The target is a NifU-like iron-sulfur cluster biosynthesis protein from Desulfomonile tiedjei: MSSDDAFDEVQDMILQDAAKVFSPRLIEFFLHPRNYGQLQEFNYYAAIEGSCGETVVIYILVYEGKVNRVGFVTDGCGPTMACVSAITCMAEGLPISEAAEIKAGDLIDYLGGLPEDKRDCAEVAVRALQTVLEKIG

The starting design is a 65-residue minibinder: PRYRIEVEEVDGLARLRLYDEDGELLAVEDAEPHMPYFAAAKLALRYGKPVVIRPDGDYLDVDIQ

Folding the sequences together gives this model.
């Protein structure tokens, strides 16, 4: 049995376990996060620390009162990655006032649900977005 | 408080210098150069949270709780 076969078995077990707790949409954001990385051009960026000590950074470019571009970087876990990626997608294109109204419940609904013990990940993502938007507002 | 972070490339690393609002140097750290703004945010977070950072010419203007 080659080392590639053992790696594939571990990967399959991780995905099977994730599918037991997380929605397909959350898993998609976890595997293929949108908006990851520093923007080439941005006005501000903000950083918060999540409940597990993870850092979440959001970069924002505002144009004509709307969220034109959003980028993010985090050293957090998969659910945090998915939540922050998803909220940047929800905020992109919105007027600042509407983006500031996104709540954890909206994000959880957008993701198709989130286990109760991971709801803090949604709250961290919302707070990170609100933090960067407060400076622009 | 309003802080500043200077980011300089030194020997293939990003050197971060954090100054307080009086211009006193509080910290110096070296980080991987591909994400210097993330490293700057992590440095600033040690002094308070949340942190909002704006590029300002050669410096990062840092607003720490």
């Amino acid at each position: 049995m080659s080392s590639d076969d053992a790696f594939d078995e571990v990967q399959d077990m991780i995905l099977q376990d994730a599918a037991k707790v997380f929605s397909p949409r959350l898993i998609e954001f976890f595997l293929h996060p949108r908006n990851y990385g520093q923007l080439q051009e941005f006005n501000y960026y903000a950083a918060i620390e999540g409940s597990c000590g993870e850092t979440v950074v959001i970069y924002i470019l505002v144009y004509e009162g709307k969220v034109n571009r959003v980028g993010f970087v985090t050293d957090g876990c998969g659910p945090t990655m998915a939540c922050v990626s998803a909220i940047t997608c929800m905020a992109e294109g919105l007027p600042i006032s509407e983006a500031a109204e996104i709540k954890a419940g909206d994000l959880i609904d957008y993701l198709g649900g989130l286990p109760e013990d991971k709801r803090d990940c949604a709250e961290v993502a919302v707070r990170a977005l609100q933090t960067v938007l407060e400076k622009i507002g | 408080p309003r802080y500043r972070i200077e980011v300089e490339e030194v020997d293939g690393l990003a050197r971060l210098r954090l100054y307080d609002e009086d211009g006193e140097l509080l910290a110096v750290e070296d980080a991987e150069p591909h994400m210097p703004y993330f490293a700057a945010a992590k440095l600033a977070l040690r002094y308070g949270k949340p942190v909002v950072i704006r590029p300002d010419g050669d410096y990062l203007d840092v607003d720490i709780q």

The site is a stretch of the target's β-sheet. The binder's fourth strand pairs with the target strand around Y45 and A47, while the binder's helix lies across the sheet's face, reaching target T55, V57, Y59 and V73. Target Q38, F42, D75, T131 and K135 line the margins. All structures here are computed, and every effect on binding comes from calculation rather than experiment. Each trial alters the current lead, the best design so far, and is compared with it.

What happens if we begin with Y37->F and L45->Y in the binder's helix? Y37 rests against target Q38, F42, Y45 and Y59, and L45 against target A47, I48 and T55. The pair is expected to hurt badly, and no reliable bound structure emerges. A tyrosine may be too bulky for the leucine's place, though the hydroxyl lost from binder position 37 could also matter.

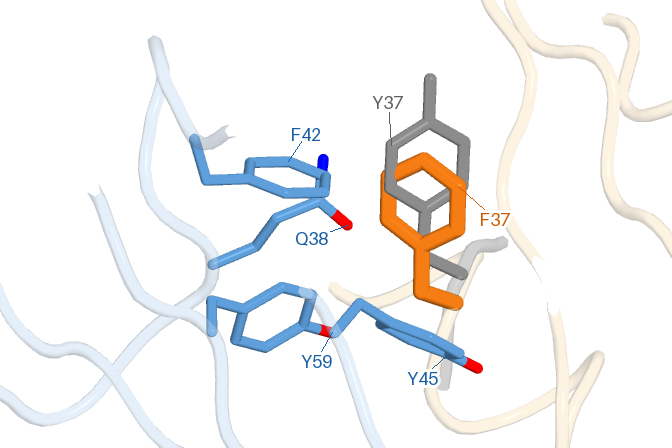
Y37->F beside target Q38, F42, Y45 and Y59, with the old side chain gray, the new one orange and target residues blue. Here and below, any dashes link polar atoms that lie close in one sampled model; some don't hold up in repeat predictions, and the text doesn't count them.

How about F38->L, I53->V and D63->E together? The binder's F38 covers target T55, V57, V73, T74 and D75, its I53 pairs with and leans on target Y45, and its D63 forms a salt bridge with target K135. These swaps are expected to hurt severely, leaving the binder's placement uncertain. Each looks conservative, but two shrink hydrophobic side chains and may leave gaps. We cannot single one out.

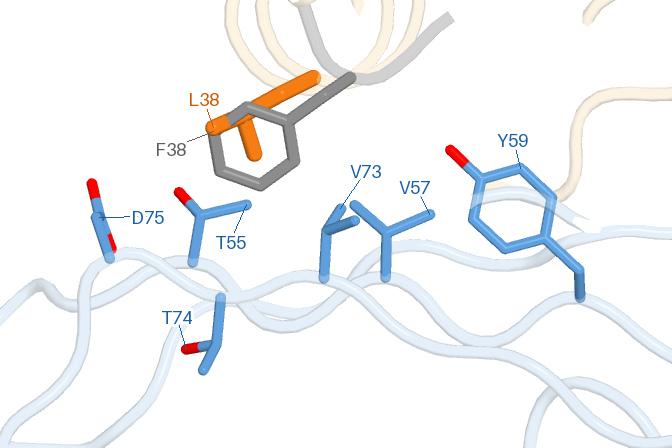
F38->L among target T55, V57, Y59, V73, T74 and D75.

What do A41->L and K42->E do to the helix? Binder A41 just grazes target Y45, A47 and V57, while binder K42 touches target T55 and forms a salt bridge with target D75. Here the swaps are expected to hurt a great deal, and the complex cannot be modelled convincingly. Leucine may crowd a tight space, and glutamate would bring negative charge toward an aspartate. Either could suffice.

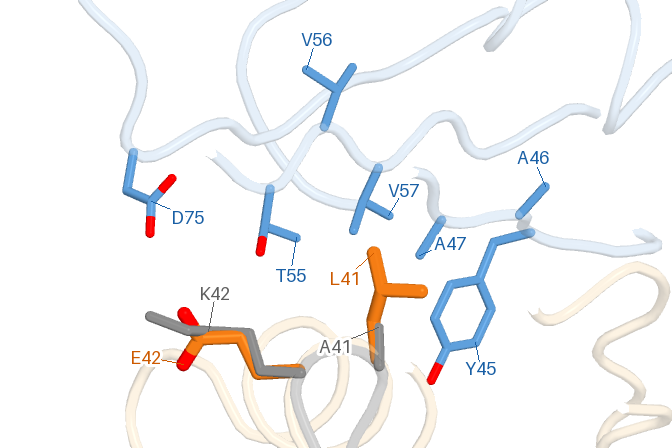
K42->E and A41->L overlaid on the earlier design's pose, near target Y45, A47, T55, V57 and D75.

And L45->H by itself? The binder's leucine, again, sits on target A47, I48 and T55. This one swap is expected to hurt heavily, with no dependable docking. That largely nonpolar patch probably suits leucine better than a flat, polar ring, and a ring here could also explain the first trial.

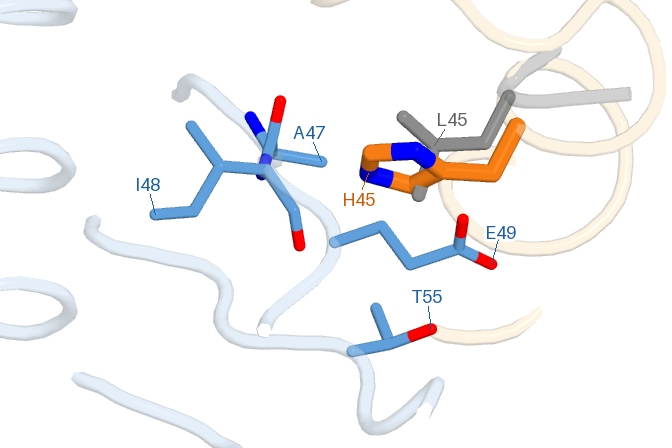
L45->H overlaid on the earlier design's pose, with target A47, I48, E49 and T55.

What should we expect from E8->R with P50->S? Binder E8, in the first strand, has no lasting contact with the target, and binder P50, in the fourth, leans on target T131. The pair is expected to help, and both swaps enter the current lead. R8 stays clear of the target, and S50 only brushes target A47, I48 and T131. Binder F38 loses touch with target T74, and binder K49 loses its salt bridge to target E49. These contacts do not explain the gain. Removing proline may let the strand pair more comfortably, or the change in charge may matter.

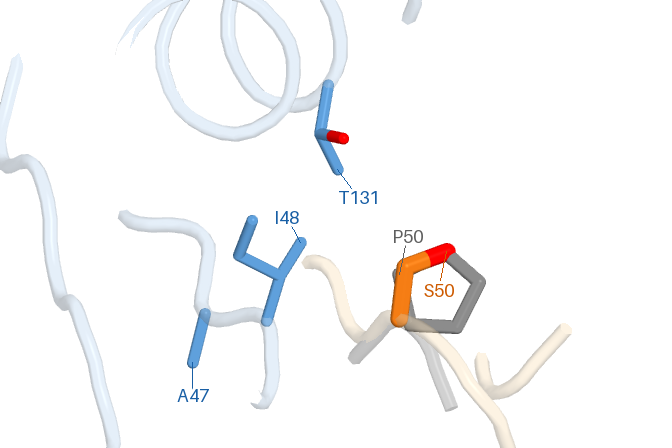
P50->S near target A47, I48 and T131.

How does I53->D fare in that same strand? The binder's isoleucine lies against target Y45, and their backbones are hydrogen bonded. The swap is expected to hurt greatly. Aspartate keeps both interactions, although binder V51 slips off target A47 and binder F38 regains target T74. The likely cost is a charge, poorly suited to strands, tucked against an aromatic ring. A contact can survive while its chemistry worsens.

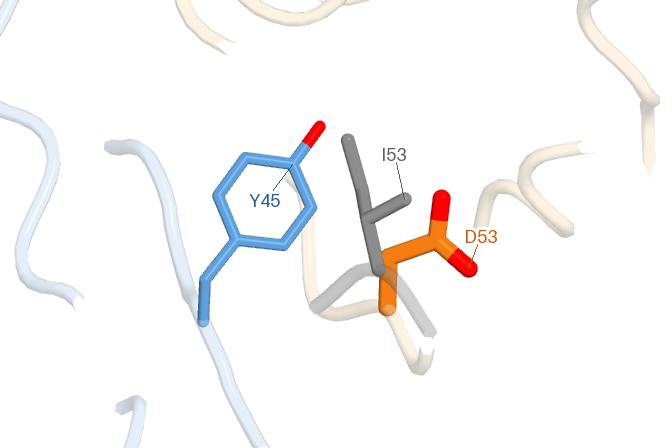
I53->D against target Y45.

What does A40->K bring? This alanine in the binder's helix makes only glancing contact with target Y45. Lysine is expected to hurt sharply, and the binder finds no clear position. Perhaps a long, charged side chain cannot fit there: light contact need not mean spare room.

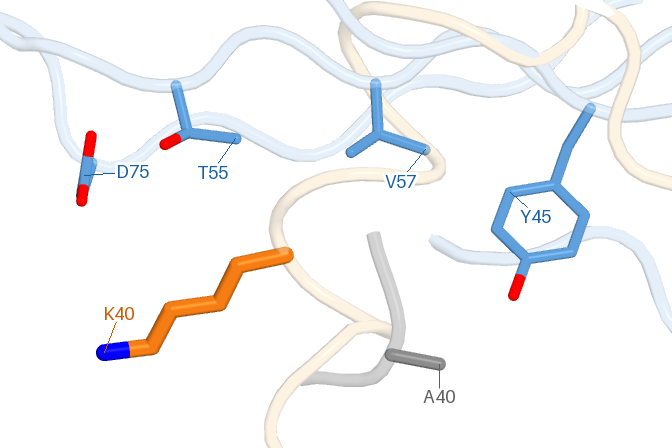
A40->K overlaid on the earlier design's pose, with target Y45, T55, V57 and D75.

Where do Y37->L, I53->M and P55->L take us? In the current lead, binder Y37 touches target Q38, F42 and Y45, binder I53 touches target Y45, and binder P55 touches target F42. The set is expected to make little difference and is not kept. Each replacement retains those partners, while binder F38 reaches target T74 and binder L60 reaches target Y45. These positions seem to accept other nonpolar side chains, unless gains and losses cancel.

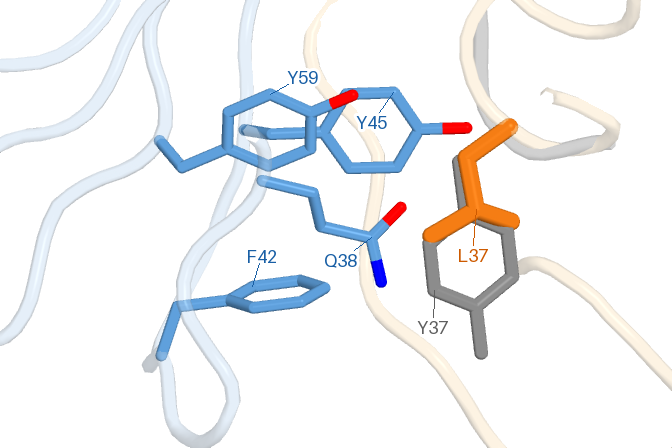
Y37->L with target Q38, F42, Y45 and Y59.

What about F38->W? The binder's phenylalanine now rests on target T55, V57 and V73. Tryptophan is expected to help, and it joins the current lead. It keeps those partners and extends to target T74 and D75, although binder M35 loses target V73. The larger ring probably covers this broad patch more fully, which would also fit the result of the trial containing leucine here.

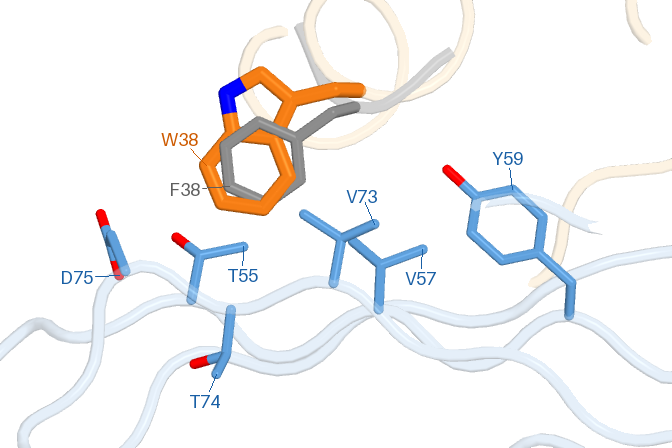
F38->W among target T55, V57, Y59, V73, T74 and D75.

What follows from L13->R and D58->N? Neither the binder's L13, in its second strand, nor its D58, in a loop, holds any regular contact with the target. The swaps are expected to leave binding about the same, so the current lead stands. The new residues also stay off the target. Binder D63 loses its salt bridge to target K135, suggesting that this bridge contributes little.

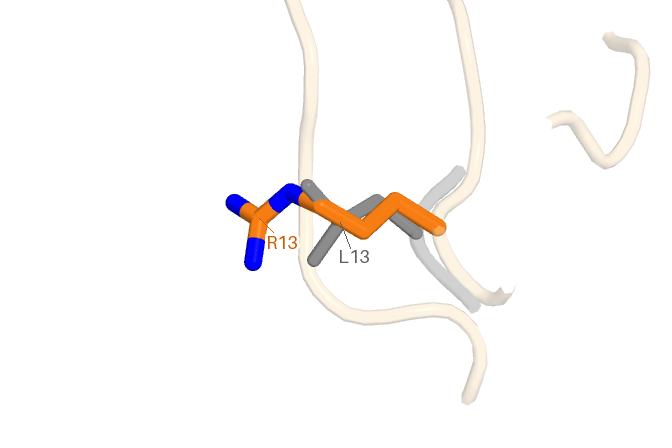
L13->R, with no target residue close enough to be drawn.

What does Y37->M do alone? The binder's tyrosine still lies against target Q38, F42 and Y45, with a hydrogen bond from its backbone to the last of these. Essentially no change is expected, and the swap is set aside. Methionine gives up target F42 but keeps the rest. An aromatic ring appears unnecessary here, as the leucine variant also suggested.

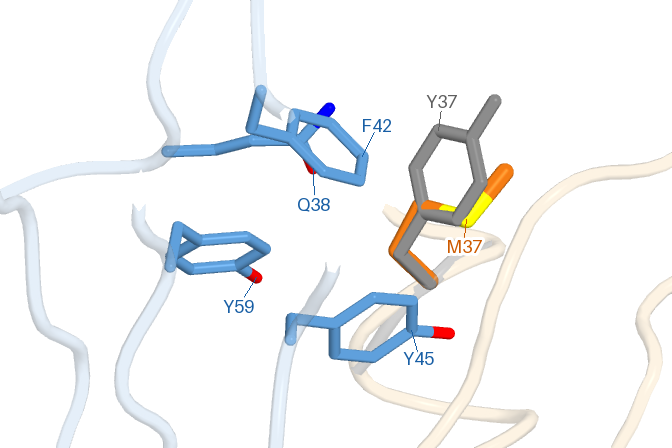
Y37->M with target Q38, F42, Y45 and Y59.

Suppose we combine A41->M, V51->I and I53->V: what then? Binder A41 sits lightly over target Y45, A47 and V57, while binder V51 and I53 pair with and press against target A47 and Y45, respectively. The combination is expected to hurt considerably, and no trustworthy complex results. Larger side chains at binder positions 41 and 51 might wedge the partners apart, but the valine remains a suspect too.

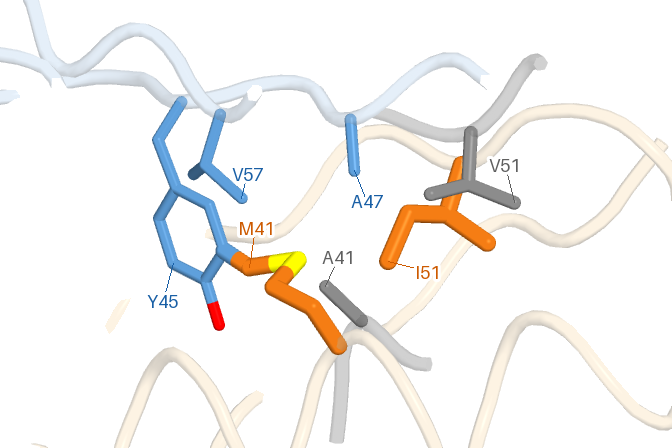
V51->I and A41->M near target Y45, A47 and V57.

How does the helix respond to A41->F, K42->F and L45->V? Binder A41 skims the same sheet residues, binder K42 bridges to target D75, and binder L45 contacts target A47 and I48. Together the swaps are expected to hurt badly, with the binding geometry unresolved. The rings may overfill the space, the salt bridge becomes impossible, and valine is both shorter and less comfortable in a helix. Their shares are unknown.

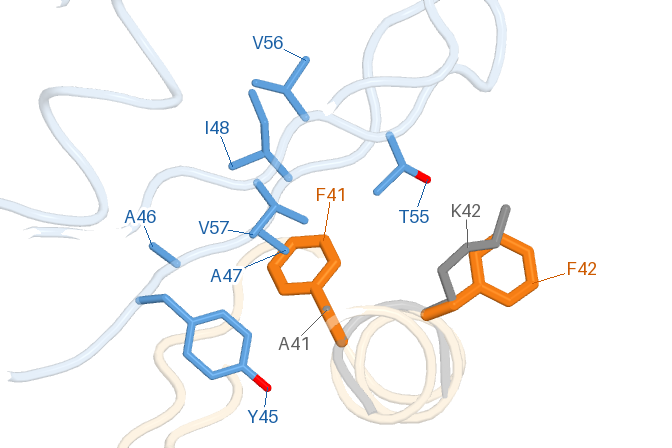
K42->F and A41->F overlaid on the earlier design's pose, with target Y45, A47, I48, T55 and V57.

What comes of P33->E, P36->K and Y37->T, around the start of the helix? Neither binder proline has a persistent target contact, and binder Y37 touches target Q38, F42 and Y45. This trio is expected to help, and all three swaps pass into the current lead. T37 hydrogen bonds to target Q38 and Y59 and nestles against both, while keeping its packing and backbone bond with target Y45. Binder K36 grazes target Y45, binder E33 stays clear, and binder K42 trades its bridge to target D75 for a hydrogen bond to target T55. Threonine's short reach may place its hydroxyl well, but replacing the prolines could contribute too.

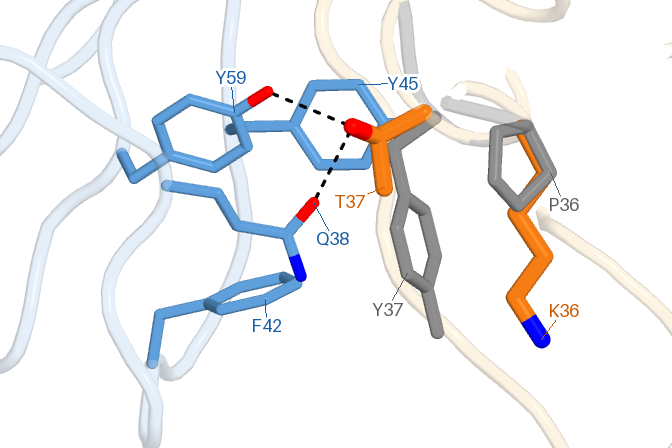
Y37->T and P36->K near target Q38, F42, Y45 and Y59.

What is the effect of A40->G with K49->E? Binder A40 lightly touches target Y45, and binder K49 pairs backbone to backbone with target E49. The swaps are expected to hurt substantially, and no credible bound arrangement is found. Glycine may loosen the helix, and the new glutamate may repel the target's. Both explanations remain open.

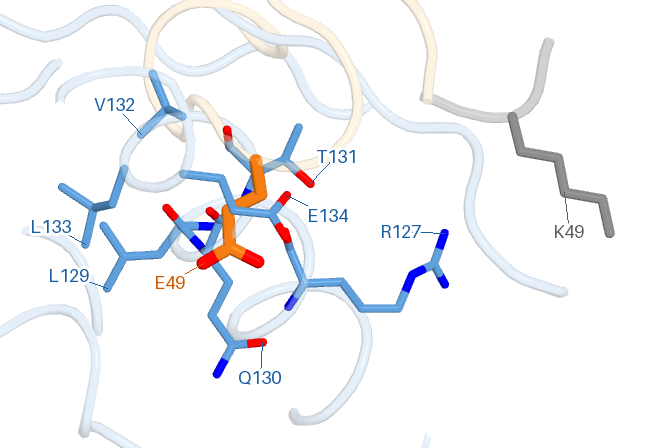
K49->E overlaid on the earlier design's pose, with target R127 and L129 through E134.

What about A41->D, V52->T and I53->G? Binder A41 hovers over target Y45, A47 and V57, binder V52 touches target Y44 and K135, and binder I53 rests on target Y45. This set is expected to hurt severely. Yet D41 fits against the alanine's neighbors and hydrogen bonds to target Y45 and Y59, while T52 touches target T131 and K135. G53 keeps only its backbone bond, binder T37 loses target Y45, and binder V51 stops packing on target A47. The new bonds, including one from binder R54 to target N43, probably cannot repay burying a charge and stripping away nonpolar packing.

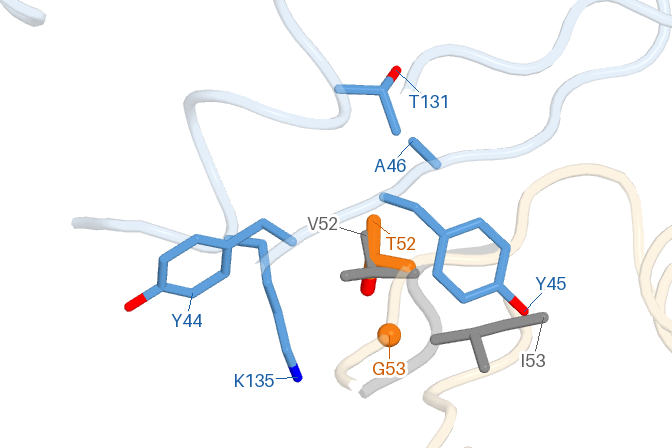
V52->T and I53->G with target Y44, Y45, A46, T131 and K135.

What would you make of A41->G, L45->E and R54->K? Binder A41 again skims the sheet, binder L45 sits on target A47 and I48, and binder R54 lies along target Y44. The three are expected to hurt greatly, and the binder's position is left in doubt. Glutamate on a nonpolar patch is a plausible cause, consistent with the other replacements of this leucine, though glycine may also weaken the helix and lysine is untested alone.

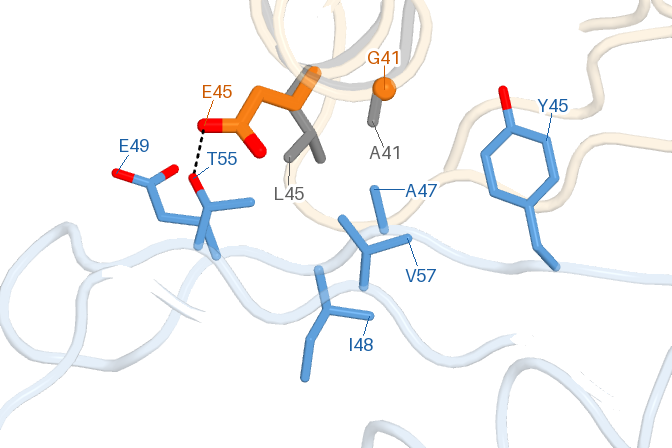
L45->E and A41->G near target Y45, A47, I48, E49, T55 and V57.

The best design overall therefore carries E8->R, P33->E, P36->K, Y37->T, F38->W and P50->S. Its interface is modelled with confidence, and it is predicted to bind far better than the starting design. Its sequence is: PRYRIEVREVDGLARLRLYDEDGELLAVEDAEEHMKTWAAAKLALRYGKSVVIRPDGDYLDVDIQ

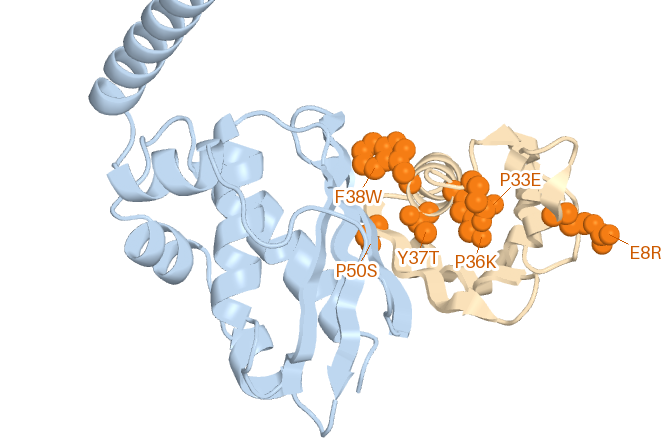
The final complex, with the target pale blue, the binder pale orange and the side chains that differ from the start as orange spheres.

So what does this target want? The predictions favor a binder strand whose positions 49, 51 and 53 pair with the backbones of target E49, A47 and Y45. They favor valine at binder position 51 and a sizeable nonpolar side chain at 53, isoleucine or perhaps methionine. Binder V52, R54 and P55 extend the contact over target Y44, K135 and F42.

On the binder's helix, they favor tryptophan at 38, spread over target T55, V57 and V73, and leucine at 45 against target A47 and I48. Binder position 37 tolerates several side chains, with the best design using a threonine that bonds to target Q38 and Y59. That design also keeps K42 near target T55 and drops the prolines at binder positions 33, 36 and 50, though none of these choices is tested alone.

The clearest things to avoid in the binder are aspartate at 53, histidine at 45 and lysine at 40. Evidence from combined swaps also favors keeping alanine at 41, and keeping glycine out of the helix and pairing strand. Negative charge facing target D75 or E49 looks risky, and extra hydrogen bonds seem a poor trade for snug nonpolar packing.